Nanobody variants against a DUF2218 domain-containing protein

The target is a DUF2218 domain-containing protein from Rhodobacterales, or possibly one domain of it. Its binding site is largely helical, with contributions from a strand and loops, and mixes charged, polar and hydrophobic side chains.

Target sequence: MKKTGKAKMLVANPSQDDTSRTETKFRSVRAAGYLATMANHFSRKIEVTEVEGALHLQFICGLAVLRVSENTLHIRIEGPSKEEMQQTCQVVESHLLRFAFREEPEPPVWCDL

Starting binder, a 123-residue nanobody: EVQLLESGGGEVQPGGSLRLSCAASGFLFAFFDMSWYRQAPGKQREWVSTITDDGDTNYAESVKGRFTISRDNAKNTLYLQMSSLRAEDTAVYYCATKVLKKEGGKRVTVQYWGQGTLVTVKP

Computed backbone of the complex, before any changes:
């Protein structure tokens, strides 16, 4: 039996159906500094690119897209499964909290998409 | 799930050497700091050494100059080369890492441990 109960455009959302996504915001006057530190740190280990003003961190099992706007670091994470997305979140969040340690930051709250 | 599996322990004479290994899985090993701890019979678990994701190392004073921590990110493996072993180095050695885990809608830092490998330095 095909999935019932919802009229969905299967063709219109193949990446959303297969891809797990989450996002968060981290407010700091130092947001641009943290972005630069993230780019420098990760560039030694993974492909780091800038696309349309956003930093792309290409992990083996996920993608992190980071952008600074008005003292806020915007982070979107995606992966081919929920577990892989969560592993990517663990890396990005742990490094952000380490770099921002002097602010005694609270862990950011993630909103799954 | 995070898994850490230590190996390489055994019996050795004073002054001898051993190399411990820790196979890691369930997280992106290359991006996390890794540590060794040890616990002698009847004592609390104590920190031995840490290697950062960038490769910087730090050691407890009691092992400095005798132990070397290293990692192979391609093999997801942490190592501890122990030399000039003494009776007081007898302990179960644990591989450890701190990884963020989702609990109650928040991410918290959790320390994970392996099951340990026994090193016995004969008196």
């Amino acid at each position: 039996m095909k999935k019932t109960g919802k009229a969905k455009m299967l063709v219109a959302n193949p990446s959303q159906d297969d891809t797990s996504r989450t996002e968060t915001k981290f407010r700091s006057v130092r947001a641009a500094g943290y972005l630069a530190t993230m780019a420098n740190h990760f560039s030694r280990k993974i492909e780091v690119t800038e696309v349309e003003g956003a930093l792309h961190l290409q992990f083996i099992c996920g993608l992190a897209v980071l952008r600074v706007s008005e003292n806020t670091l915007h982070i979107r994470i995606e992966g081919p499964s929920k577990e892989e997305m969560q592993q990517t979140c663990q890396v990005v969040e742990s490094h952000l909290l380490r770099f921002a340690f002097r602010e005694e930051p609270e862990p950011p709250v993630w909103c799954d998409l | 799930e995070v898994q850490l599996l230590e190996s390489g322990g055994g019996e050795v004479q004073p002054g001898g050497s051993l190399r411990l290994s820790c196979a890691a899985s369930g997280f992106l090993f290359a991006f996390f700091d890794m540590s060794w701890y040890r616990q002698a019979p009847g004592k609390q678990r104590e920190w031995v050494s840490t290697i950062t994701d960038d490769g910087d190392t730090n050691y407890a004073e009691s092992v400095k100059g005798r132990f070397t921590i290293s990692r192979d990110n391609a093999k997801n493996t942490l190592y501890l080369q122990m030399s000039s072993l003494r009776a007081e180095d007898t302990a179960v050695y644990y591989c450890a890492t701190k990884v963020l885990k989702k609990e109650g809608g928040k991410r918290v830092t959790v320390q994970y441990w392996g099951q340990g490998t026994l090193v016995t330095v004969k008196p």

Residues are numbered sequentially along each chain, not by an antibody scheme. All structures and outcomes are computed predictions, with nothing measured in a lab. Each trial alters the reference, meaning the best binder so far, and is compared with it. Substitutions carry forward only when a variant becomes the reference.

Q: In CDR2, Asp53 forms salt bridges with target Lys45 and Arg98, hydrogen bonds with His41 and His95, and a backbone hydrogen bond with Lys45. Is D53E predicted to enhance affinity, reduce it or leave it alone?

A: Reduce it. The variant cannot be placed reliably, so its contacts are unknown. Glutamate keeps the charge, suggesting that its extra length is awkward in this background.

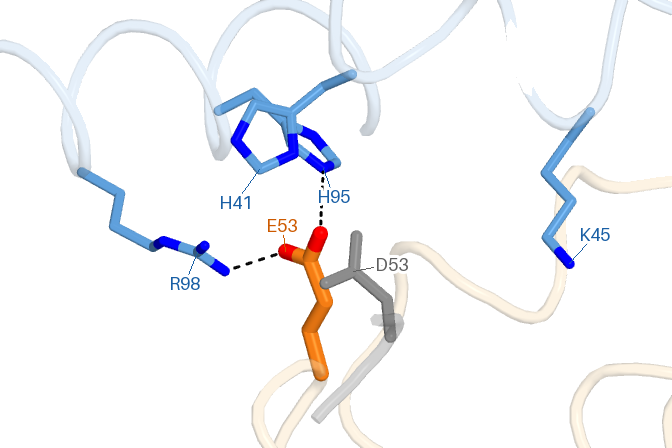
D53E beside target His41, Lys45, His95 and Arg98, with the old side chain gray, the new one orange and target residues blue. These views use one predicted model apiece and draw its polar contacts as dashes; a bond that most other predictions lack is treated as absent in the text.

Q: Its neighbour Asp54 pairs with the positive charges of target Arg44 and Lys45. Is predicted binding worse or better with D54Q?

A: Worse, and the binding geometry is uncertain. Neutral glutamine can hydrogen-bond, but probably cannot make up for the salt bridges.

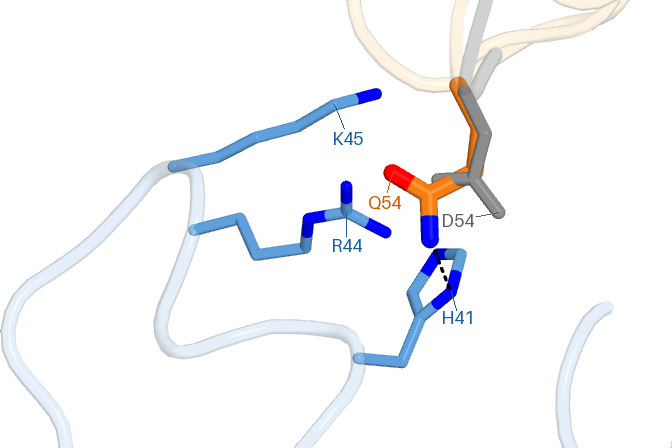
D54Q with target His41, Arg44 and Lys45.

Q: Ala30 in CDR1 makes a backbone hydrogen bond to target Lys45. Is modelled binding tighter or looser after A30G?

A: Looser, with no dependable picture of the complex. Glycine retains the backbone atoms needed for that bond, so added loop flexibility may be the cost.

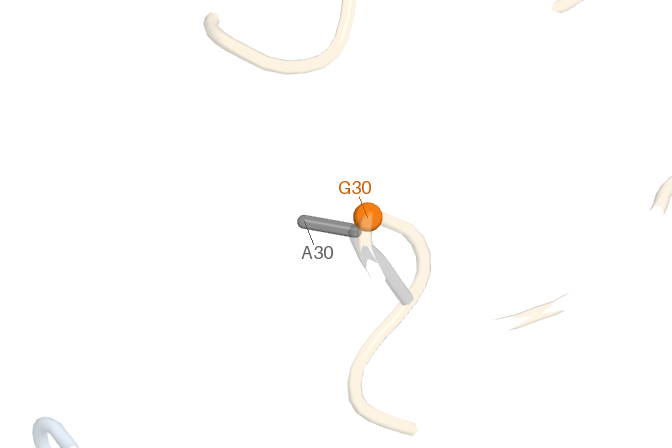
A30G, with no target residue near enough to draw.

Q: D53S replaces the aspartate that engages target His41, Lys45, His95 and Arg98. How does it affect the computed bound state?

A: The bound state is destabilised, and the new contacts are unresolved. Serine is short and uncharged, likely a poor partner for this basic patch.

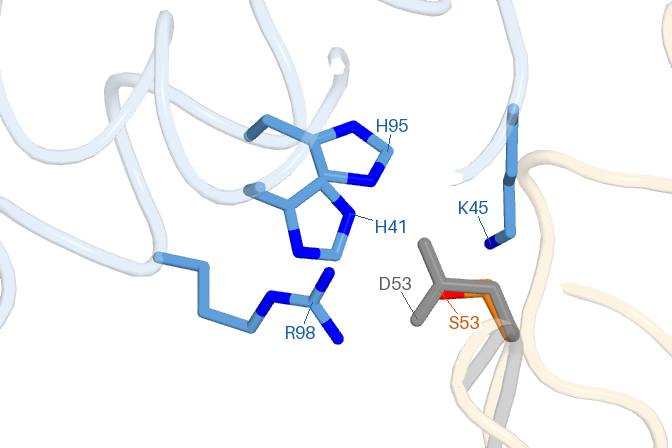
D53S laid onto the reference pose, with target His41, Lys45, His95 and Arg98.

Q: D54T changes the residue bridging to target Arg44 and Lys45. Is the prediction affinity-enhancing, affinity-reducing or affinity-neutral?

A: Affinity-reducing, without a trustworthy placement. Two differently shaped neutral residues have now fallen short here, which points to the charge as important.

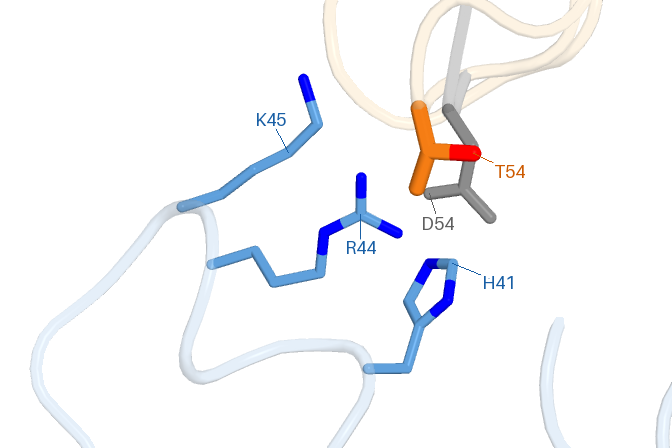
D54T with target His41, Arg44 and Lys45.

Q: Arg107 in CDR3 lies against target Glu93 and forms a salt bridge with it. Is binding expected to be worse or better with R107F?

A: Better, and this becomes the reference. Phe107 rests against target Gln86, Cys89, Gln90, Glu93 and Trp110. Nearby, binder Gly105 gains a backbone-to-backbone hydrogen bond with target Trp110, and binder Lys106 meets target Val109. The broader fit apparently outweighs the lost salt bridge.

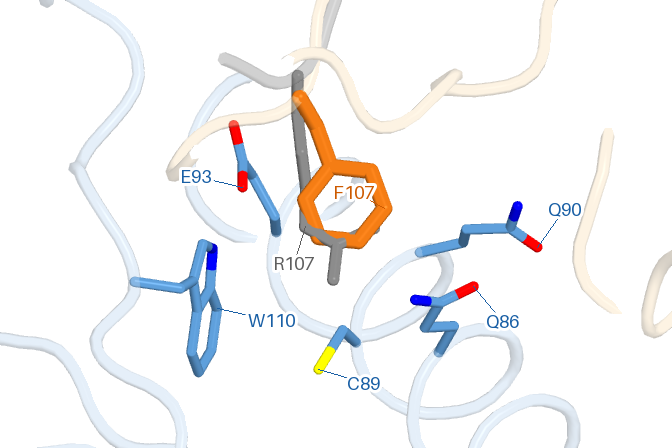
R107F with target Gln86, Cys89, Gln90, Glu93 and Trp110.

Q: Phe31 in CDR1 nestles among target Phe42, Lys45, Ile46, Phe59 and Val91, while binder Asp53 bonds with target Lys45, His95 and Arg98. Is predicted binding tighter or looser after F31L+D53Q?

A: Far looser, and no reliable arrangement emerges. Losing either the ring or the negative charge could hurt, and this trial cannot separate them.

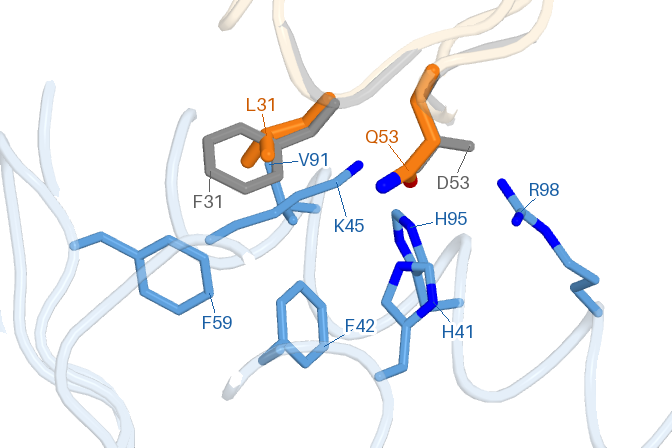
F31L+D53Q laid onto the reference pose, with target His41, Phe42, Lys45, Phe59, Val91, His95 and Arg98.

Q: Phe107 touches target Gln86, Cys89, Gln90, Glu93 and Trp110. What does F107N do to the modelled bound state?

A: It greatly destabilises it, leaving the binder's position in doubt. Small, polar asparagine presumably cannot cover the surface that the ring does.

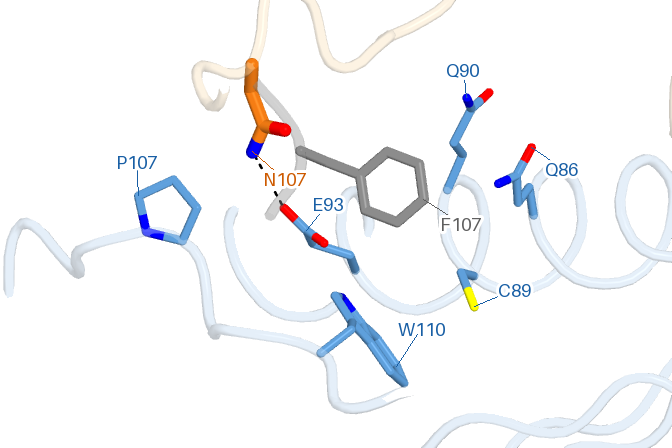
F107N with target Gln86, Cys89, Gln90, Glu93, Pro107 and Trp110.

Q: F31Y adds a hydroxyl to the ring surrounded by target Phe42, Lys45, Ile46, Phe59 and Val91. Is predicted affinity enhanced, reduced or unchanged?

A: Sharply reduced. The new contacts cannot be read with confidence, but this mostly nonpolar pocket may lack the room or a bonding partner for a hydroxyl.

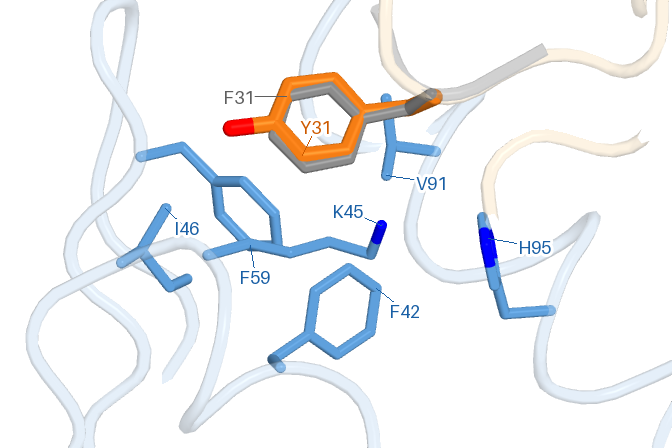
F31Y with target Phe42, Lys45, Ile46, Phe59, Val91 and His95.

Q: Phe27 in CDR1 only grazes target Gln87 and Gln90. Is computed binding worse or better with F27T?

A: Far worse, with no well-defined complex. Such light contacts do not explain the drop; perhaps the ring supports the shape of CDR1.

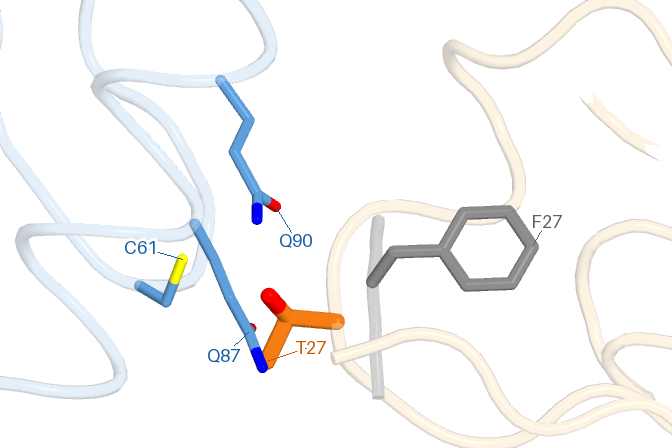
F27T laid onto the reference pose, with target Cys61, Gln87 and Gln90.

Q: F31E+F107K alters both the ring beside target Phe42 and Phe59 and the ring beside target Glu93 and Trp110. Is binding predicted to be tighter or looser?

A: Much looser, and the variant's placement is unclear. Burying charges where rings sat is probably costly, although neither substitution is tested alone.

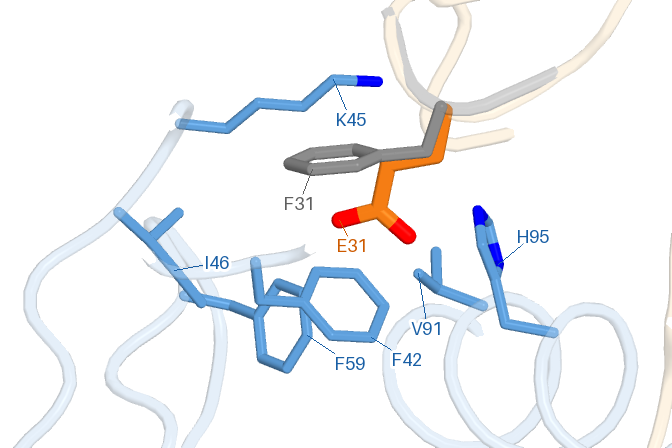
F31E, from the variant laid onto the reference pose, with target Phe42, Lys45, Ile46, Phe59, Val91 and His95.

Q: Thr52 in CDR2 has no lasting contact with the target. How would you characterise the impact of T52D on the predicted bound state?

A: It is destabilised. Asp52 makes no consistent contact either, so the interface offers no explanation. Repulsion from binder Asp53 and Asp54 is one possibility.

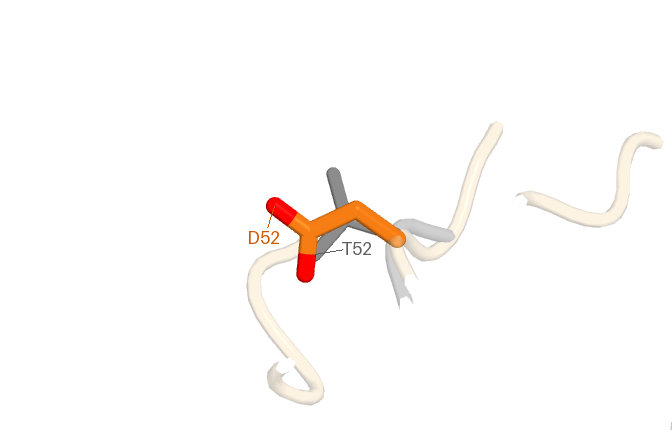
T52D, with no target residue close enough to show.

Q: Gly105 in CDR3 shares a backbone-to-backbone hydrogen bond with target Trp110. Is G105L computed to be affinity-enhancing, affinity-reducing or affinity-neutral?

A: Strongly affinity-enhancing in the prediction, so it joins R107F in the reference. Leu105 keeps the bond and leans on target Val109, though binder Lys102 loses a salt bridge to target Asp112. The added hydrophobic contact, and perhaps a less flexible loop, likely account for the gain.

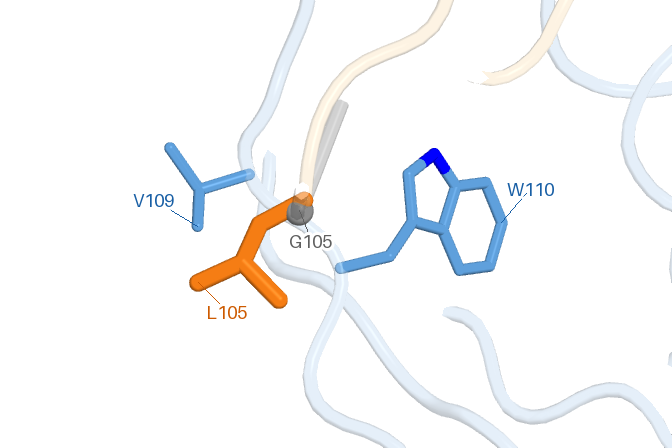
G105L with target Val109 and Trp110.

Q: Asp53 bonds with target His41, Lys45, His95 and Arg98, while Thr109 in CDR3 has no regular target partner. Is predicted binding worse or better with D53E+T109R?

A: Better, and both substitutions enter the reference. Glu53 keeps the salt bridges and histidine hydrogen bonds, gives up the backbone bond, and fits closely against target His41, Lys45 and His95. Binder Arg109 finds no steady partner. The contacts hint at Glu53, but this pair alone cannot assign credit.

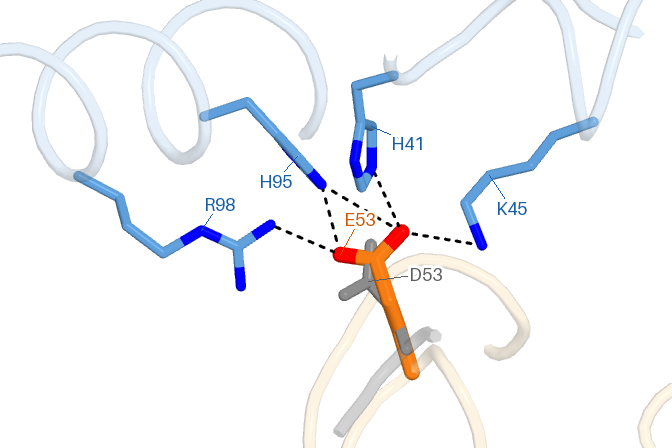
D53E with target His41, Lys45, His95 and Arg98.

Q: E53D shortens the side chain now lying against target His41, Lys45 and His95, leaving binder Arg109 in place. Is modelled binding tighter or looser?

A: Looser. Asp53 regains the backbone bond to target Lys45 but loses the snug fit. Glutamate is therefore favoured here, although it ranks lower in the starting binder. The altered CDR3 may seat the nanobody in a way that accommodates the longer side chain.

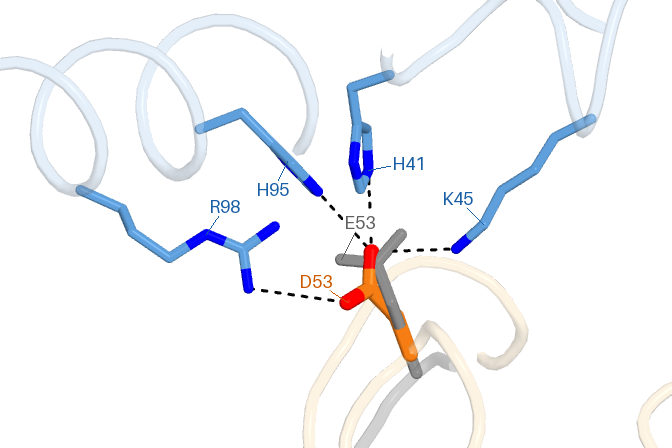
E53D with target His41, Lys45, His95 and Arg98.

Q: Phe31 fills the pocket around target Phe42 and Phe59, and Val99 in CDR3 touches target Gln90. What is the impact of F31W+V99Q on the computed bound state?

A: It is greatly destabilised. Trp31 keeps the pocket contacts and reaches target His95, while binder Gln99 adds a hydrogen bond to target Gln90. Binder Ala30 and Glu53 gain backbone bonds to target Lys45, but Glu53 loses its salt bridge there and its close fit against target His41 and Lys45. The larger ring may crowd Glu53, though V99Q could also contribute.

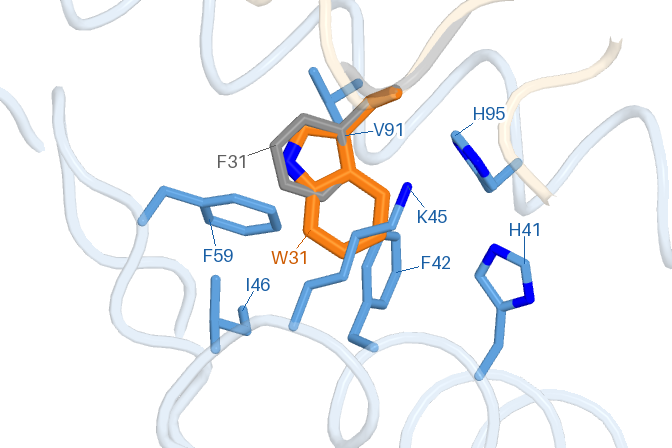
F31W with target His41, Phe42, Lys45, Ile46, Phe59, Val91 and His95.

Q: Phe32 in CDR1 contacts target Gln90 and Val91, and binder Leu105 engages target Val109 and Trp110. Does F32L+L105Y enhance, reduce or preserve predicted affinity?

A: It reduces it greatly. Leu32 has no stable contact, and Tyr105 keeps only the backbone bond to target Trp110. Binder Phe31 loses touch with target Ile46, and binder Glu53 fits less closely against target His41 and Lys45, although binder Ala30 gains a backbone bond to that lysine. Poorer packing at either altered position could be responsible.

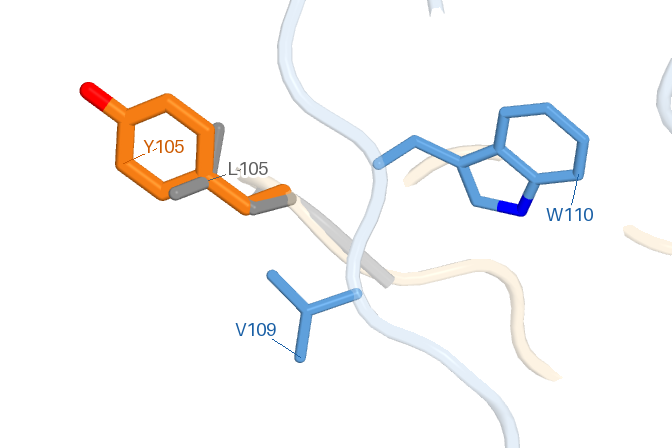
L105Y with target Val109 and Trp110.

Q: Lys102 in CDR3 brushes target Gln86 and Asp112, while binder Phe107 covers the patch around target Cys89, Glu93 and Trp110. Is expected binding worse or better with K102R+F107R?

A: Worse. Arg102 forms a salt bridge with target Asp112. Binder Arg107 pairs with target Glu93, hydrogen-bonds to Gln86 and touches Cys89, but misses Gln90 and Trp110. Binder Ala30 and Glu53 gain backbone bonds to target Lys45, while binder Glu53 and Leu100 lose packing against target Lys45 and Gln90, respectively. In line with R107F, the polar gains seem not to repay the loss of the ring, though K102R is never isolated.

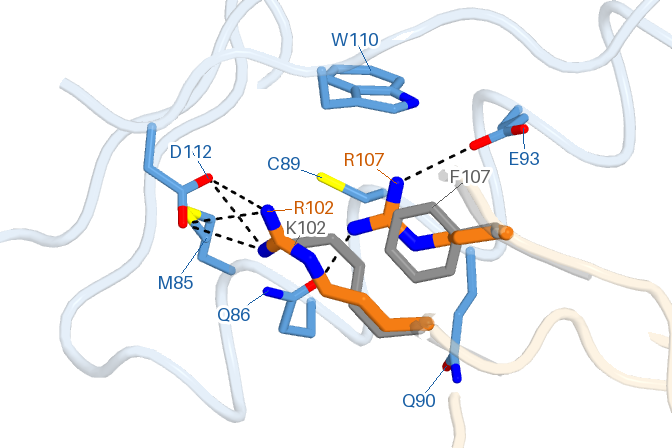
K102R+F107R with target Met85, Gln86, Cys89, Gln90, Glu93, Trp110 and Asp112.

The best design overall carries D53E+G105L+R107F+T109R. It ranks far above the start, and its interface is predicted with confidence.

Its sequence: EVQLLESGGGEVQPGGSLRLSCAASGFLFAFFDMSWYRQAPGKQREWVSTITEDGDTNYAESVKGRFTISRDNAKNTLYLQMSSLRAEDTAVYYCATKVLKKEGLKFVRVQYWGQGTLVTVKP

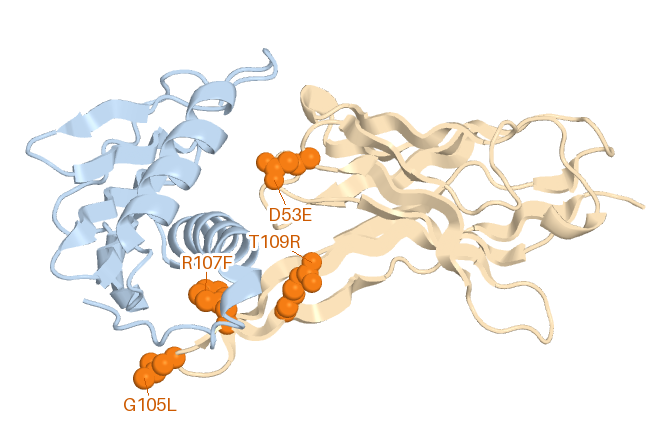
The whole final complex, with the target pale blue, the binder pale orange and side chains that differ from the start as orange spheres.

In CDR1, the predictions favour phenylalanine at position 31, in the pocket formed by target Phe42, Lys45, Ile46, Phe59 and Val91, with binder Leu28 and Phe32 covering the adjacent surface. They also favour keeping Phe27 and Ala30, possibly for loop shape. In CDR2, they favour acidic residues at 53 and 54, facing the basic patch around target Lys45, with glutamate preferred at 53 once the CDR3 substitutions are present.

In CDR3, they favour hydrophobic coverage: leucine at 105 against target Val109, backed by a main-chain bond to target Trp110, and phenylalanine at 107 between that tryptophan and the helix bearing target Glu93. They argue against neutralising the CDR2 acids, adding another at 52, putting a hydroxyl on the ring at 31, or trading the ring at 107 for a polar side chain, even one that makes a salt bridge.